# Substitutions in a minibinder against a bacterial 2Fe-2S ferredoxin-type protein

The target is a bacterial 2Fe-2S ferredoxin-type domain-containing protein.

Target sequence: MSPSTSTITLYVNGRPYSIDVQHHWTLLDVLREELDLTGAKRGCDRGECGSCTVLLAGKPVNACQLLAMQIGPRPVITIEGLAGDDGLDTVQQAFLDNDGGQCGFCTPGFVLAARHLLYTNPDPSEEDIRQALAGNLCRCNAYGRIIQSVREAARSAPH

Starting binder, the initial template: GLMDLIKKVLESDEPTELSKKMEEFLLNNEEGRYQFVTRIQFLGMYDLELFRKGAKFLVDTVAKKDKKEAEEFKEQMEIADEALKEYLKQ

Here is the predicted structure of the unmutated complex.
């Protein structure tokens, strides 16, 4: 018996999960360690790099900065949830086509932030893109390719 | 992609060839049902009525085969609806 744990329900990528969590676990800990959803990456662990970005009820958030117990019934969408039987999401494909996807740590966060941007602003300016991605850092200095990937996804994405 | 197909199905008020194919997909593919939920939750972050149409489509479709599973989805959709409604209000 562990007095420091609670059973919670999380709704991740459309599926309910009943999970026993320790009270200090972050959403990132649960996603990676308990659910084996490793697309969100552990980078700085201080909310600075954005490698842990997921969508929480539509808003890009740093999963490393939220306690799993704080999430409640709000739907969580990770990069894995965008994939389907027909392959990669349009934004993911644009990143691959423009060689924006190989740095490893930053790409899932940028894809999710870009996906959020394109649903709210389907024809973004370069400034709009830079502002939407401001919470994500690229350690491999691929920012130009990332911006190009978002612009290509905007041209390709239906609404 | 699957998101676009879902939007096309939900934007029509009448049964179509595409909606019948979507029903078959949902009835025969358990993972497909969760993928559908993910997509309508994502759409609902910007258009709550589209989420609600999707939720009804899913529940009505699943109910044709398994009423217990349909009730489970209905409960999940009601929870998601409240969360999305609260998010959209701020």
């Amino acid at each position: 018996m562990s007095p420091s744990t609670s059973t919670i329900t999380l709704y991740v990528n459309g599926r309910p999960y009943s999970i026993d969590v320790q009270h200090h676990w972050t959403l990132l800990d649960v996603l990676r360690e308990e659910l084996d959803l490793t697309g969100a990456k552990r980078g700085c662990d201080r909310g600075e790099c954005g490698s842990c970005t997921v969508l929480l009820a539509g808003k890009p958030v740093n999963a490393c900065q939220l306690l799993a117990m704080q999430i409640g019934p709000r739907p969580v969408i990770t990069i894995e949830g965008l994939a389907g039987d027909d392959g990669l999401d349009t934004v993911q494909q644009a990143f691959l086509d423009n060689d924006g996807g190989q740095c490893g740590f930053c790409t899932p966060g940028f894809v999710l932030a870009a996906r959020h941007l394109l649903y709210t602003n389907p024809d973004p300016s370069e400034e709009d893109i830079r502002q939407a991605l401001a919470g994500n850092l690229c350690r491999c200095n691929a920012y130009g390719r990332i911006i190009q990937s978002v612009r290509e996804a905007a041209r390709s994405a239906p609404h | 992609g699957l998101m676009d197909l879902i939007k096309k199905v939900l934007e029509s008020d009448e049964p179509t060839e595409l909606s019948k194919k979507m029903e078959e997909f949902l009835l025969n593919n358990e993972e497909g049902r969760y993928q559908f939920v993910t997509r309508i939750q994502f759409l609902g972050m910007y258009d709550l009525e589209l989420f609600r149409k999707g939720a009804k489509f899913l529940v009505d479709t699943v109910a044709k085969k398994d009423k217990k599973e349909a009730e489970e989805f209905k409960e999940q959709m009601e929870i998601a609806d409240e969360a999305l409604k609260e998010y959209l209000k701020q």

All structures and binding outcomes here are computed, and none has been tested experimentally.

Variant 1. Where Tyr34Asp + Gln76Asn is introduced, predicted affinity slips. In the template, Tyr34 of binder helix 3 rests on target Gly14 and Arg15, while Gln76 of helix 5 lies against target Tyr11 and hydrogen-bonds to the Gly14 backbone. Both replacements are shorter and might fall short of this patch, but the variant cannot be placed reliably on the target, so its contacts are unknown.

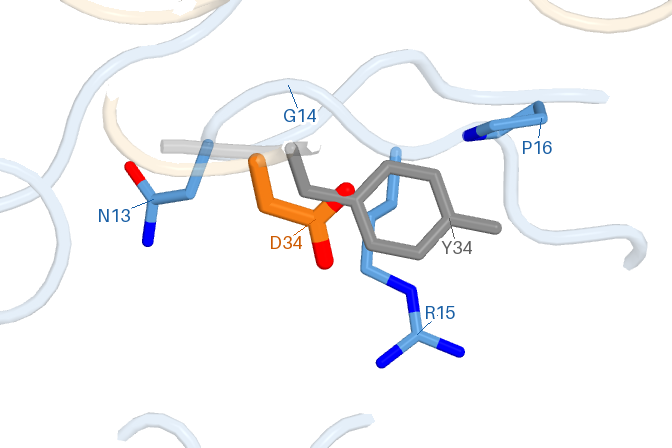
Tyr34Asp beside target Asn13 to Pro16, with the old side chain in gray, the new one in orange and target residues in blue. In every panel, a dashed line is a polar contact in that particular model; only those that persist from model to model count as bonds in the text.

Variant 2. Arg39His is set against the template, and its predicted binding is indistinguishable. Arg39, in binder helix 3, hydrogen-bonds to the backbone of target Gly81, Leu82 and Ala83, whereas the shorter histidine only grazes Gly81. The contacts do not explain why this loss is tolerated. The template keeps arginine.

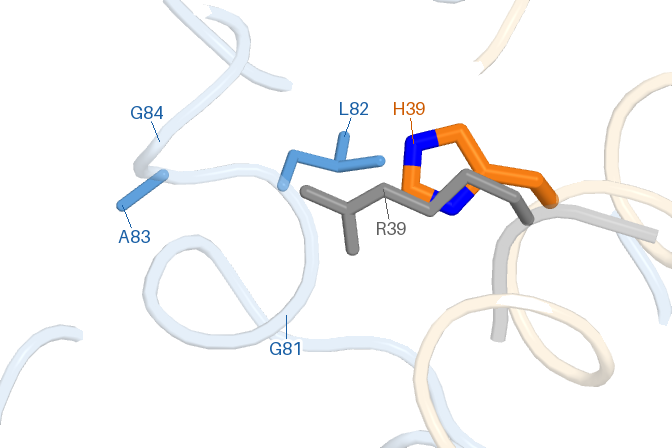
Arg39His with target Gly81, Leu82, Ala83 and Gly84.

Variant 3. For Phe42Gln, predicted affinity improves greatly. Phe42, in binder helix 3, sits against target Leu55, Ile77, Arg115 and Tyr119. Glutamine keeps only the Tyr119 contact but adds a hydrogen bond to it, which suggests that a suitable polar partner is worth more here than broad nonpolar contact. Nearby, binder Arg39 trades its bond to the target Leu82 backbone for a salt bridge with Asp86. This variant becomes the template.

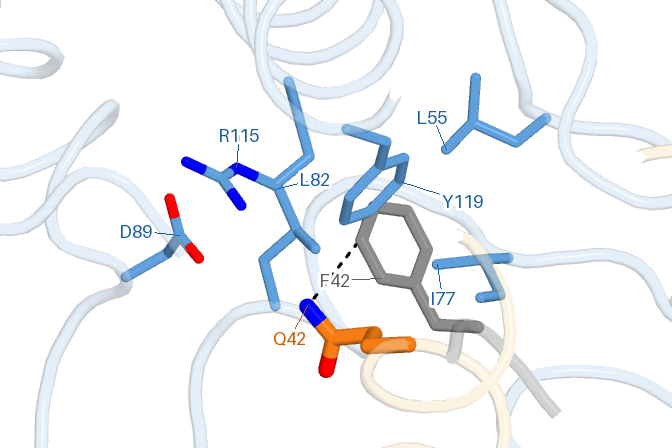
Phe42Gln among target Leu55, Ile77, Leu82, Asp89, Arg115 and Tyr119.

Variant 4. For Gly1Ser + Asp4Asn, predicted affinity relative to the template rises. The binder's first residue only brushes target Asp86 in either form, and position 4, in helix 1, has no persistent contact before or after. Binder Arg39 regains a hydrogen bond to the target Ala83 backbone. Removing a negative charge near an acidic target loop may help, but the direct contacts offer no explanation. Both substitutions are carried forward.

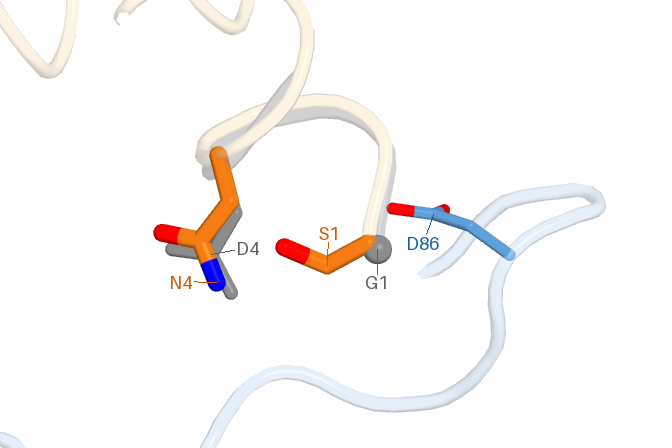
Gly1Ser + Asp4Asn with target Asp86.

Variant 5. The substitution is Tyr34Ala, and the prediction is binding greatly weakened relative to the template. The tyrosine covers target Gly14 and Arg15, while alanine retains only Arg15. A salt bridge from binder Glu31 to Arg15 appears but does not make up the difference. Glycine has no side chain, so its exposed backbone probably offers a good seat for a flat ring that a methyl group cannot replace.

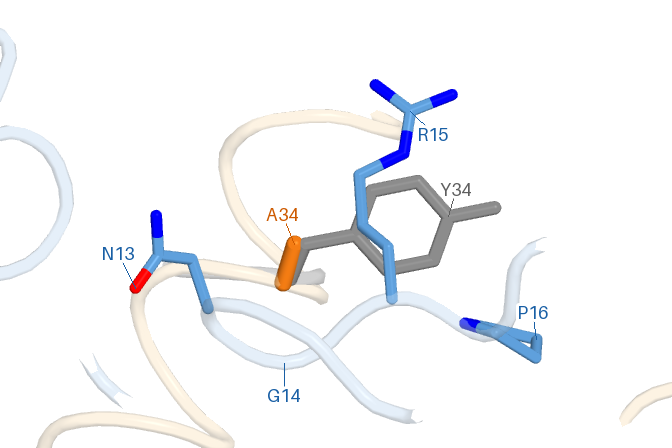
Tyr34Ala against target Asn13, Gly14, Arg15 and Pro16.

Variant 6. Arg39Ala + Gln76Ile is expected to render the binder far less potent than the template. Alanine gives up the arginine's hydrogen bonds to the target Gly81 and Ala83 backbone and its salt bridge with Asp86. Isoleucine at 76 contacts target Tyr11 and Pro16, but its side chain cannot bond to Gly14. Binder Leu2 also loses its backbone hydrogen bond to Asp86. Polar anchors disappear on both helices, and their shares of the loss cannot be separated.

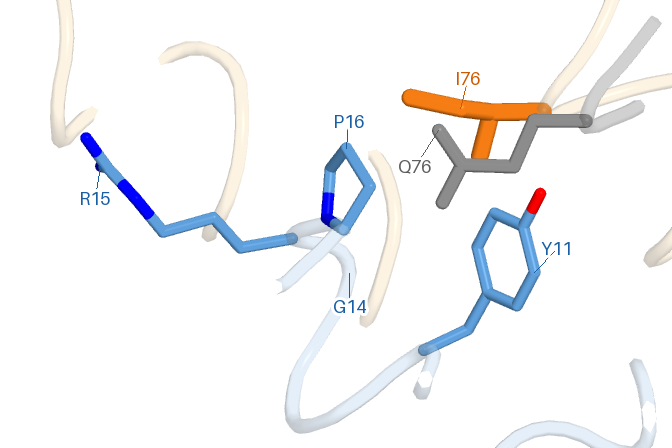
Gln76Ile beside target Tyr11, Gly14, Arg15 and Pro16.

Variant 7. Where Arg39Ile is made alone, predicted affinity drops steeply. Isoleucine makes no lasting contact in place of the arginine's bonds to target Gly81, Ala83 and Asp86, and the bond from binder Leu2 to Asp86 again disappears. This stretch of exposed backbone and acidic side chains appears to suit a hydrogen-bond donor. Histidine, tolerated on the starting template, is at least polar, although that difference in background limits the comparison.

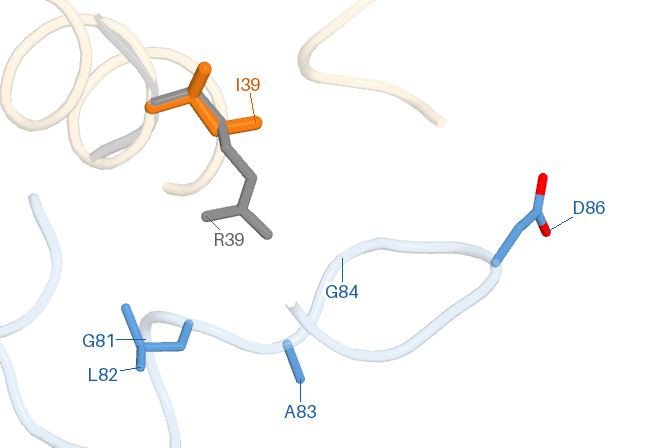
Arg39Ile facing target Gly81 to Gly84 and Asp86.

Variant 8. Compared with the template, Tyr34Ala + Glu49Asp shows inferior predicted binding. Alanine only skims target Asn13, Gly14 and Arg15, where the ring rested on the latter two. Position 49, in binder helix 4, stays clear of the target with either acid. The decline is milder than for Tyr34Ala alone, and the contacts do not clearly show why.

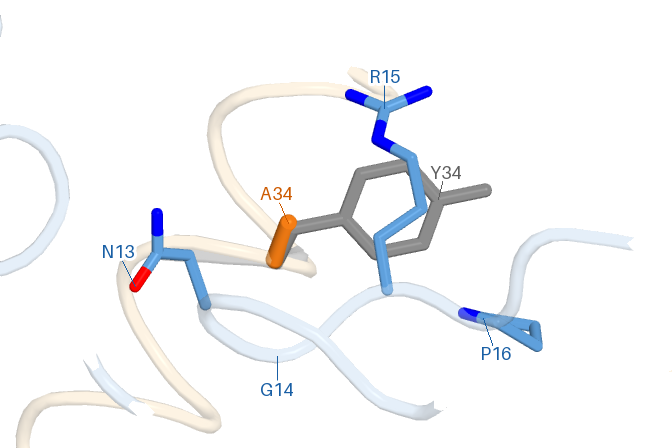
Tyr34Ala next to target Asn13 to Pro16.

Variant 9. For Tyr34Ala + Met45Tyr, predicted affinity declines sharply. In the template, Met45 of binder helix 3 lies against target Gly58 and Tyr119. The variant has no dependable docked arrangement, so neither new side chain can be assigned contacts. Because Tyr34Ala alone is already very costly, the result says little about tyrosine at 45.

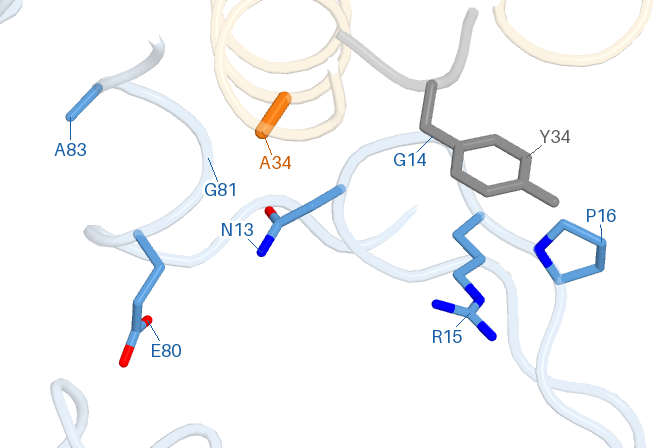
Tyr34Ala, with the variant overlaid on the template's pose, near target Asn13 to Pro16, Glu80, Gly81 and Ala83.

Variant 10. For Lys7Glu + Ile79Tyr, computed affinity relative to the template rises. Position 7, in binder helix 1, has no stable contact with either charge. In helix 5, Ile79 reaches only target Pro73, whereas tyrosine spans Pro73 and Tyr11, and binder Ala83 now settles against target Ala57. An aromatic ring packs well against both proline and tyrosine, making this a plausible source of the gain, though it is not tested alone. Both substitutions enter the template.

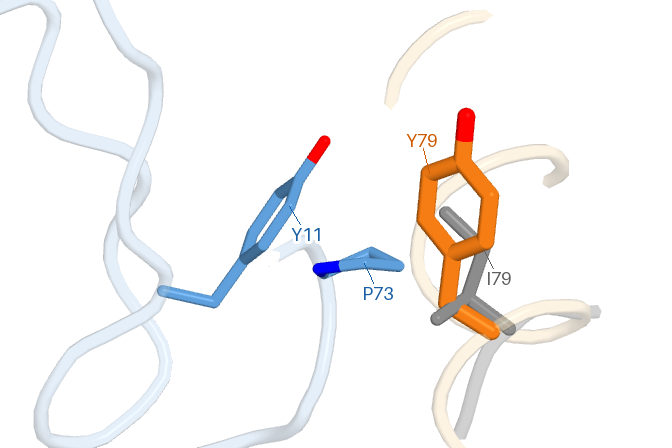
Ile79Tyr with target Tyr11 and Pro73.

Variant 11. The substitutions are Arg39Tyr + Tyr46Leu, and modelled binding is much weaker than the template's. Arg39 here bonds to the target Gly81 backbone, while tyrosine merely brushes Ala83, Gly84 and Asp85. Leucine at 46, in binder helix 3, keeps the old ring's contacts with target Tyr119 and His159. The visible loss is at position 39, but a cost from the smaller side chain at 46 cannot be excluded.

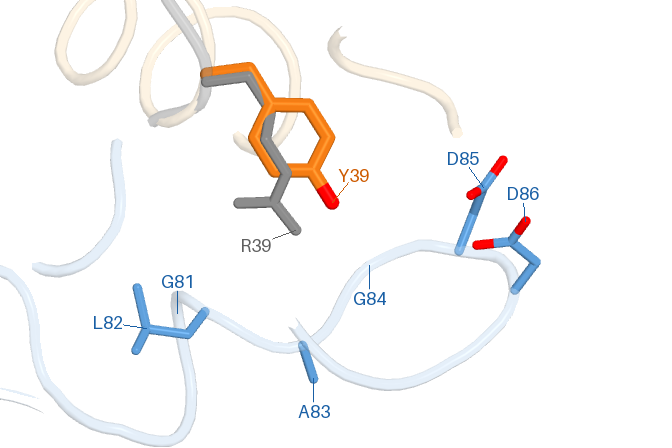
Arg39Tyr along target Gly81 to Asp86.

Variant 12. Thr38Val + Ala83Asn is predicted to make the binder less potent. Thr38, in binder helix 3, hydrogen-bonds to the backbone of target Asn13 and Gly14 and touches Ile77. Valine is similar in size and contacts Asn13 and Ile77, but has no hydroxyl to form those bonds. Asparagine at 83 extends from target Ala57 to Arg74 and Pro75, while binder Tyr46 loses contact with target Tyr119. The missing hydroxyl is a likely cause, although it is not isolated.

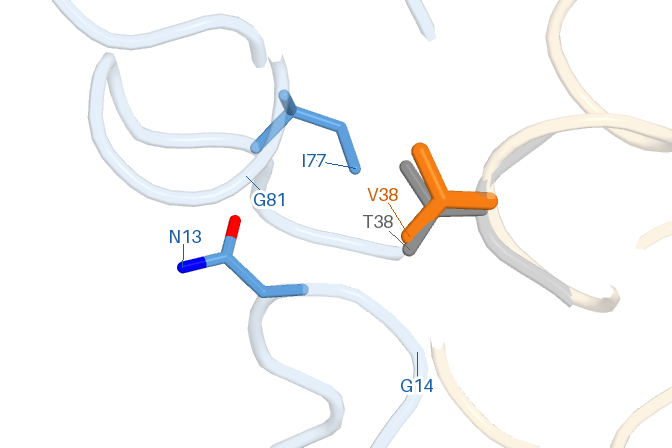
Thr38Val with target Asn13, Gly14, Ile77 and Gly81.

Variant 13. Where Ser1Lys + Gln42Val is introduced, predicted affinity falls a long way. Lysine, like serine, scarcely meets target Asp86. Valine still touches target Tyr119 but cannot hydrogen-bond to it, and binder Arg39 loses its bond to target Gly81. Taken with Phe42Gln, this suggests that nonpolar contact alone serves position 42 poorly, though the lysine may contribute to the decline.

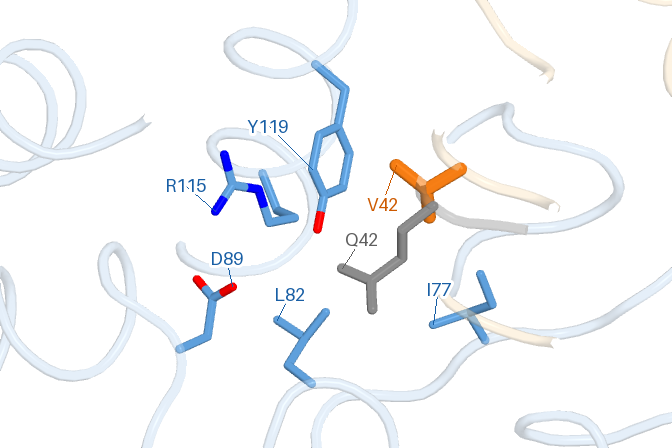
Gln42Val among target Ile77, Leu82, Asp89, Arg115 and Tyr119.

Variant 14. Set against the template, Ser1Gln + Tyr46Phe is indistinguishable in predicted binding. Glutamine at the binder's terminus makes only glancing contact with target Asp86 and Leu88. Phenylalanine lies against target Tyr119 and His159 just as tyrosine does, so the hydroxyl at 46 appears dispensable. The template is unchanged.

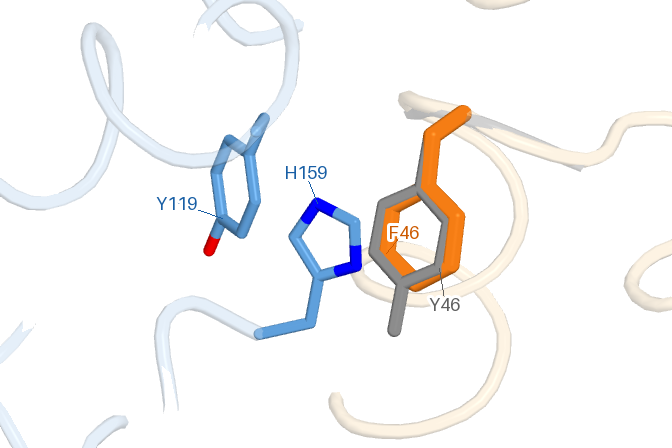
Tyr46Phe against target Tyr119 and His159.

Variant 15. For Tyr46Trp + Gln90Tyr, predicted affinity holds steady. The larger ring at 46 contacts the same target residues, Tyr119 and His159. At the binder's C-terminus, tyrosine remains against target Lys59 but lacks the glutamine's hydrogen bond to it. Both positions seem permissive, unless opposing effects cancel. Neither substitution is kept.

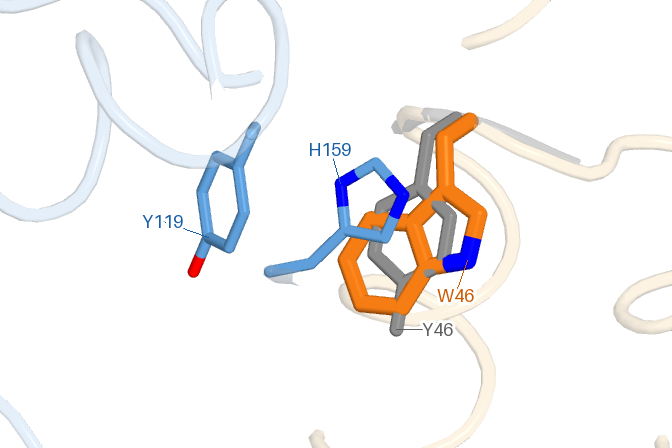
Tyr46Trp against target Tyr119 and His159.

Variant 16. For Arg39Tyr + Gln42Lys, expected affinity relative to the template falls. Tyrosine at 39 bonds to target Asp86 instead of the Gly81 backbone. Lysine at 42 leaves target Tyr119 and bonds to the backbone of Gly81 and Leu82, partly assuming the arginine's role, while binder Thr38 loses contact with target Ile77. The new bonds apparently do not replace the original arrangement, in which both Gly81 and Tyr119 have partners.

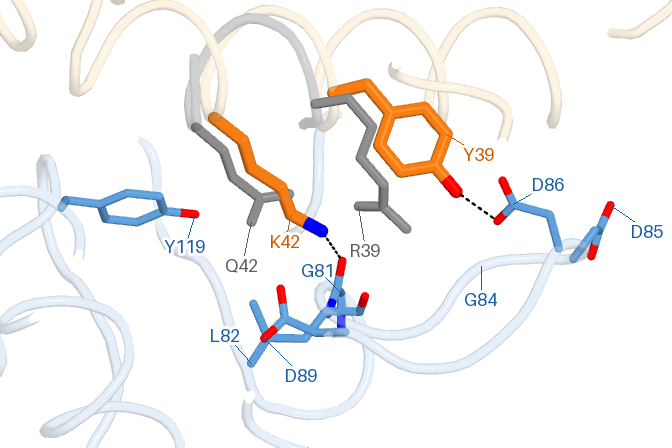
Arg39Tyr + Gln42Lys with target Gly81, Leu82, Gly84 to Asp86, Asp89 and Tyr119.

Variant 17. The substitutions are Tyr34Leu + Met45Val, and predicted binding is greatly weakened. Leucine keeps target Gly14 and Arg15 but misses Pro16, which the tyrosine also covers in this template. Valine at 45 meets target Arg74 instead of Gly58 and Tyr119. The binder docks differently, so these changes reflect a shifted interface as well as smaller side chains, and neither substitution can be singled out.

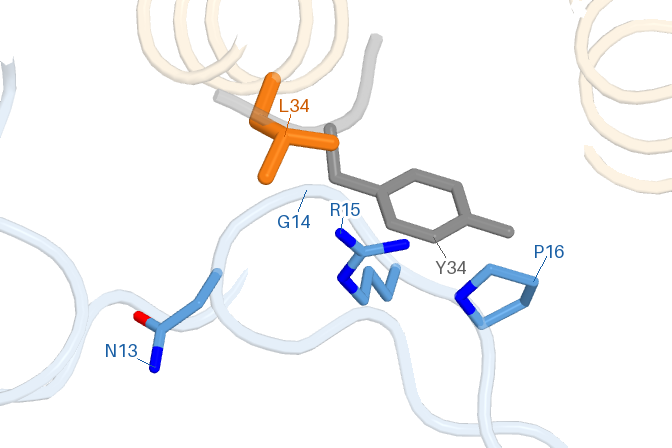
Tyr34Leu beside target Asn13 to Pro16.

Variant 18. Leu2Ile + Tyr87His is predicted to leave the binder far less potent than the template. Leu2, in binder helix 1, makes a backbone hydrogen bond to target Asp86 that is absent with isoleucine, perhaps because branching near the backbone disturbs the start of the helix. Tyr87, in helix 5, nestles against target Gly58, Lys59, His116 and Thr120 and hydrogen-bonds to His116, whereas the smaller histidine hardly reaches them. Binder Arg39 also loses its bond to target Gly81. Either substitution could account for the loss.

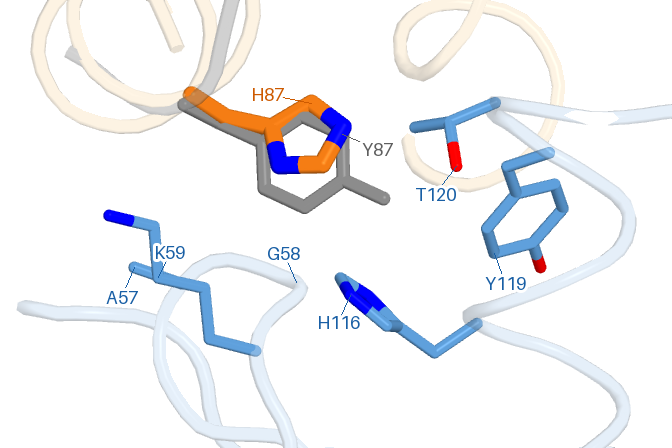
Tyr87His among target Ala57, Gly58, Lys59, His116, Tyr119 and Thr120.

The best design overall is variant 10, which carries Gly1Ser + Asp4Asn + Lys7Glu + Phe42Gln + Ile79Tyr. Its predicted binding is far better than that of the starting binder, and its interface is modelled with confidence.

Final sequence: SLMNLIEKVLESDEPTELSKKMEEFLLNNEEGRYQFVTRIQQLGMYDLELFRKGAKFLVDTVAKKDKKEAEEFKEQMEYADEALKEYLKQ

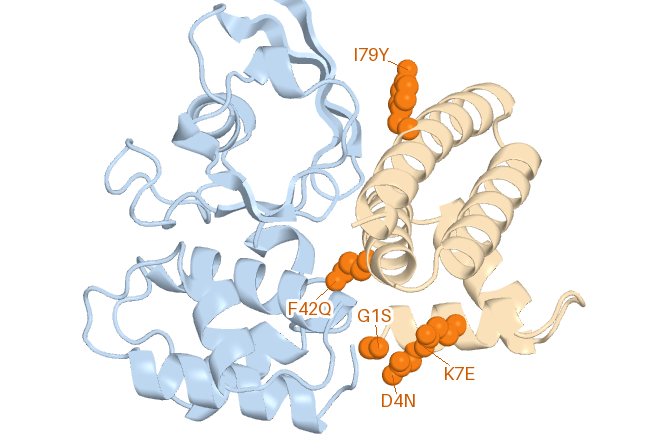
The final complex, with the target in pale blue, the binder in pale orange and side chains that differ from the start as orange spheres.

The predictions favor an interface carried by binder helices 3 and 5, combining aromatic packing with well-placed hydrogen bonds. Single substitutions give the firmest guidance: tyrosine at 34 to cover target Gly14 to Pro16, arginine at 39 to reach the target Gly81 backbone, and glutamine at 42 to bond with target Tyr119. Histidine at 39 is tolerated in the starting design but brings no gain.

Paired substitutions give more tentative support to Thr38 and Gln76 as partners for the target backbone at Asn13 and Gly14, Tyr79 against target Tyr11 and Pro73, and Tyr87 beside target His116. The same caution applies to Met45 between target Gly58 and Tyr119, and to Leu2 at target Asp86. Binder position 46 accepts tyrosine, phenylalanine or tryptophan, and position 90 seems flexible.

The predictions disfavor small or aliphatic replacements for Tyr34, nonpolar side chains at 39 and 42 and, less certainly, shortening Tyr87 or removing the hydrogen-bonding groups at 38 and 76. Touching more target residues does not by itself improve predicted binding, and the polar parts of this surface appear to need polar partners of the right length.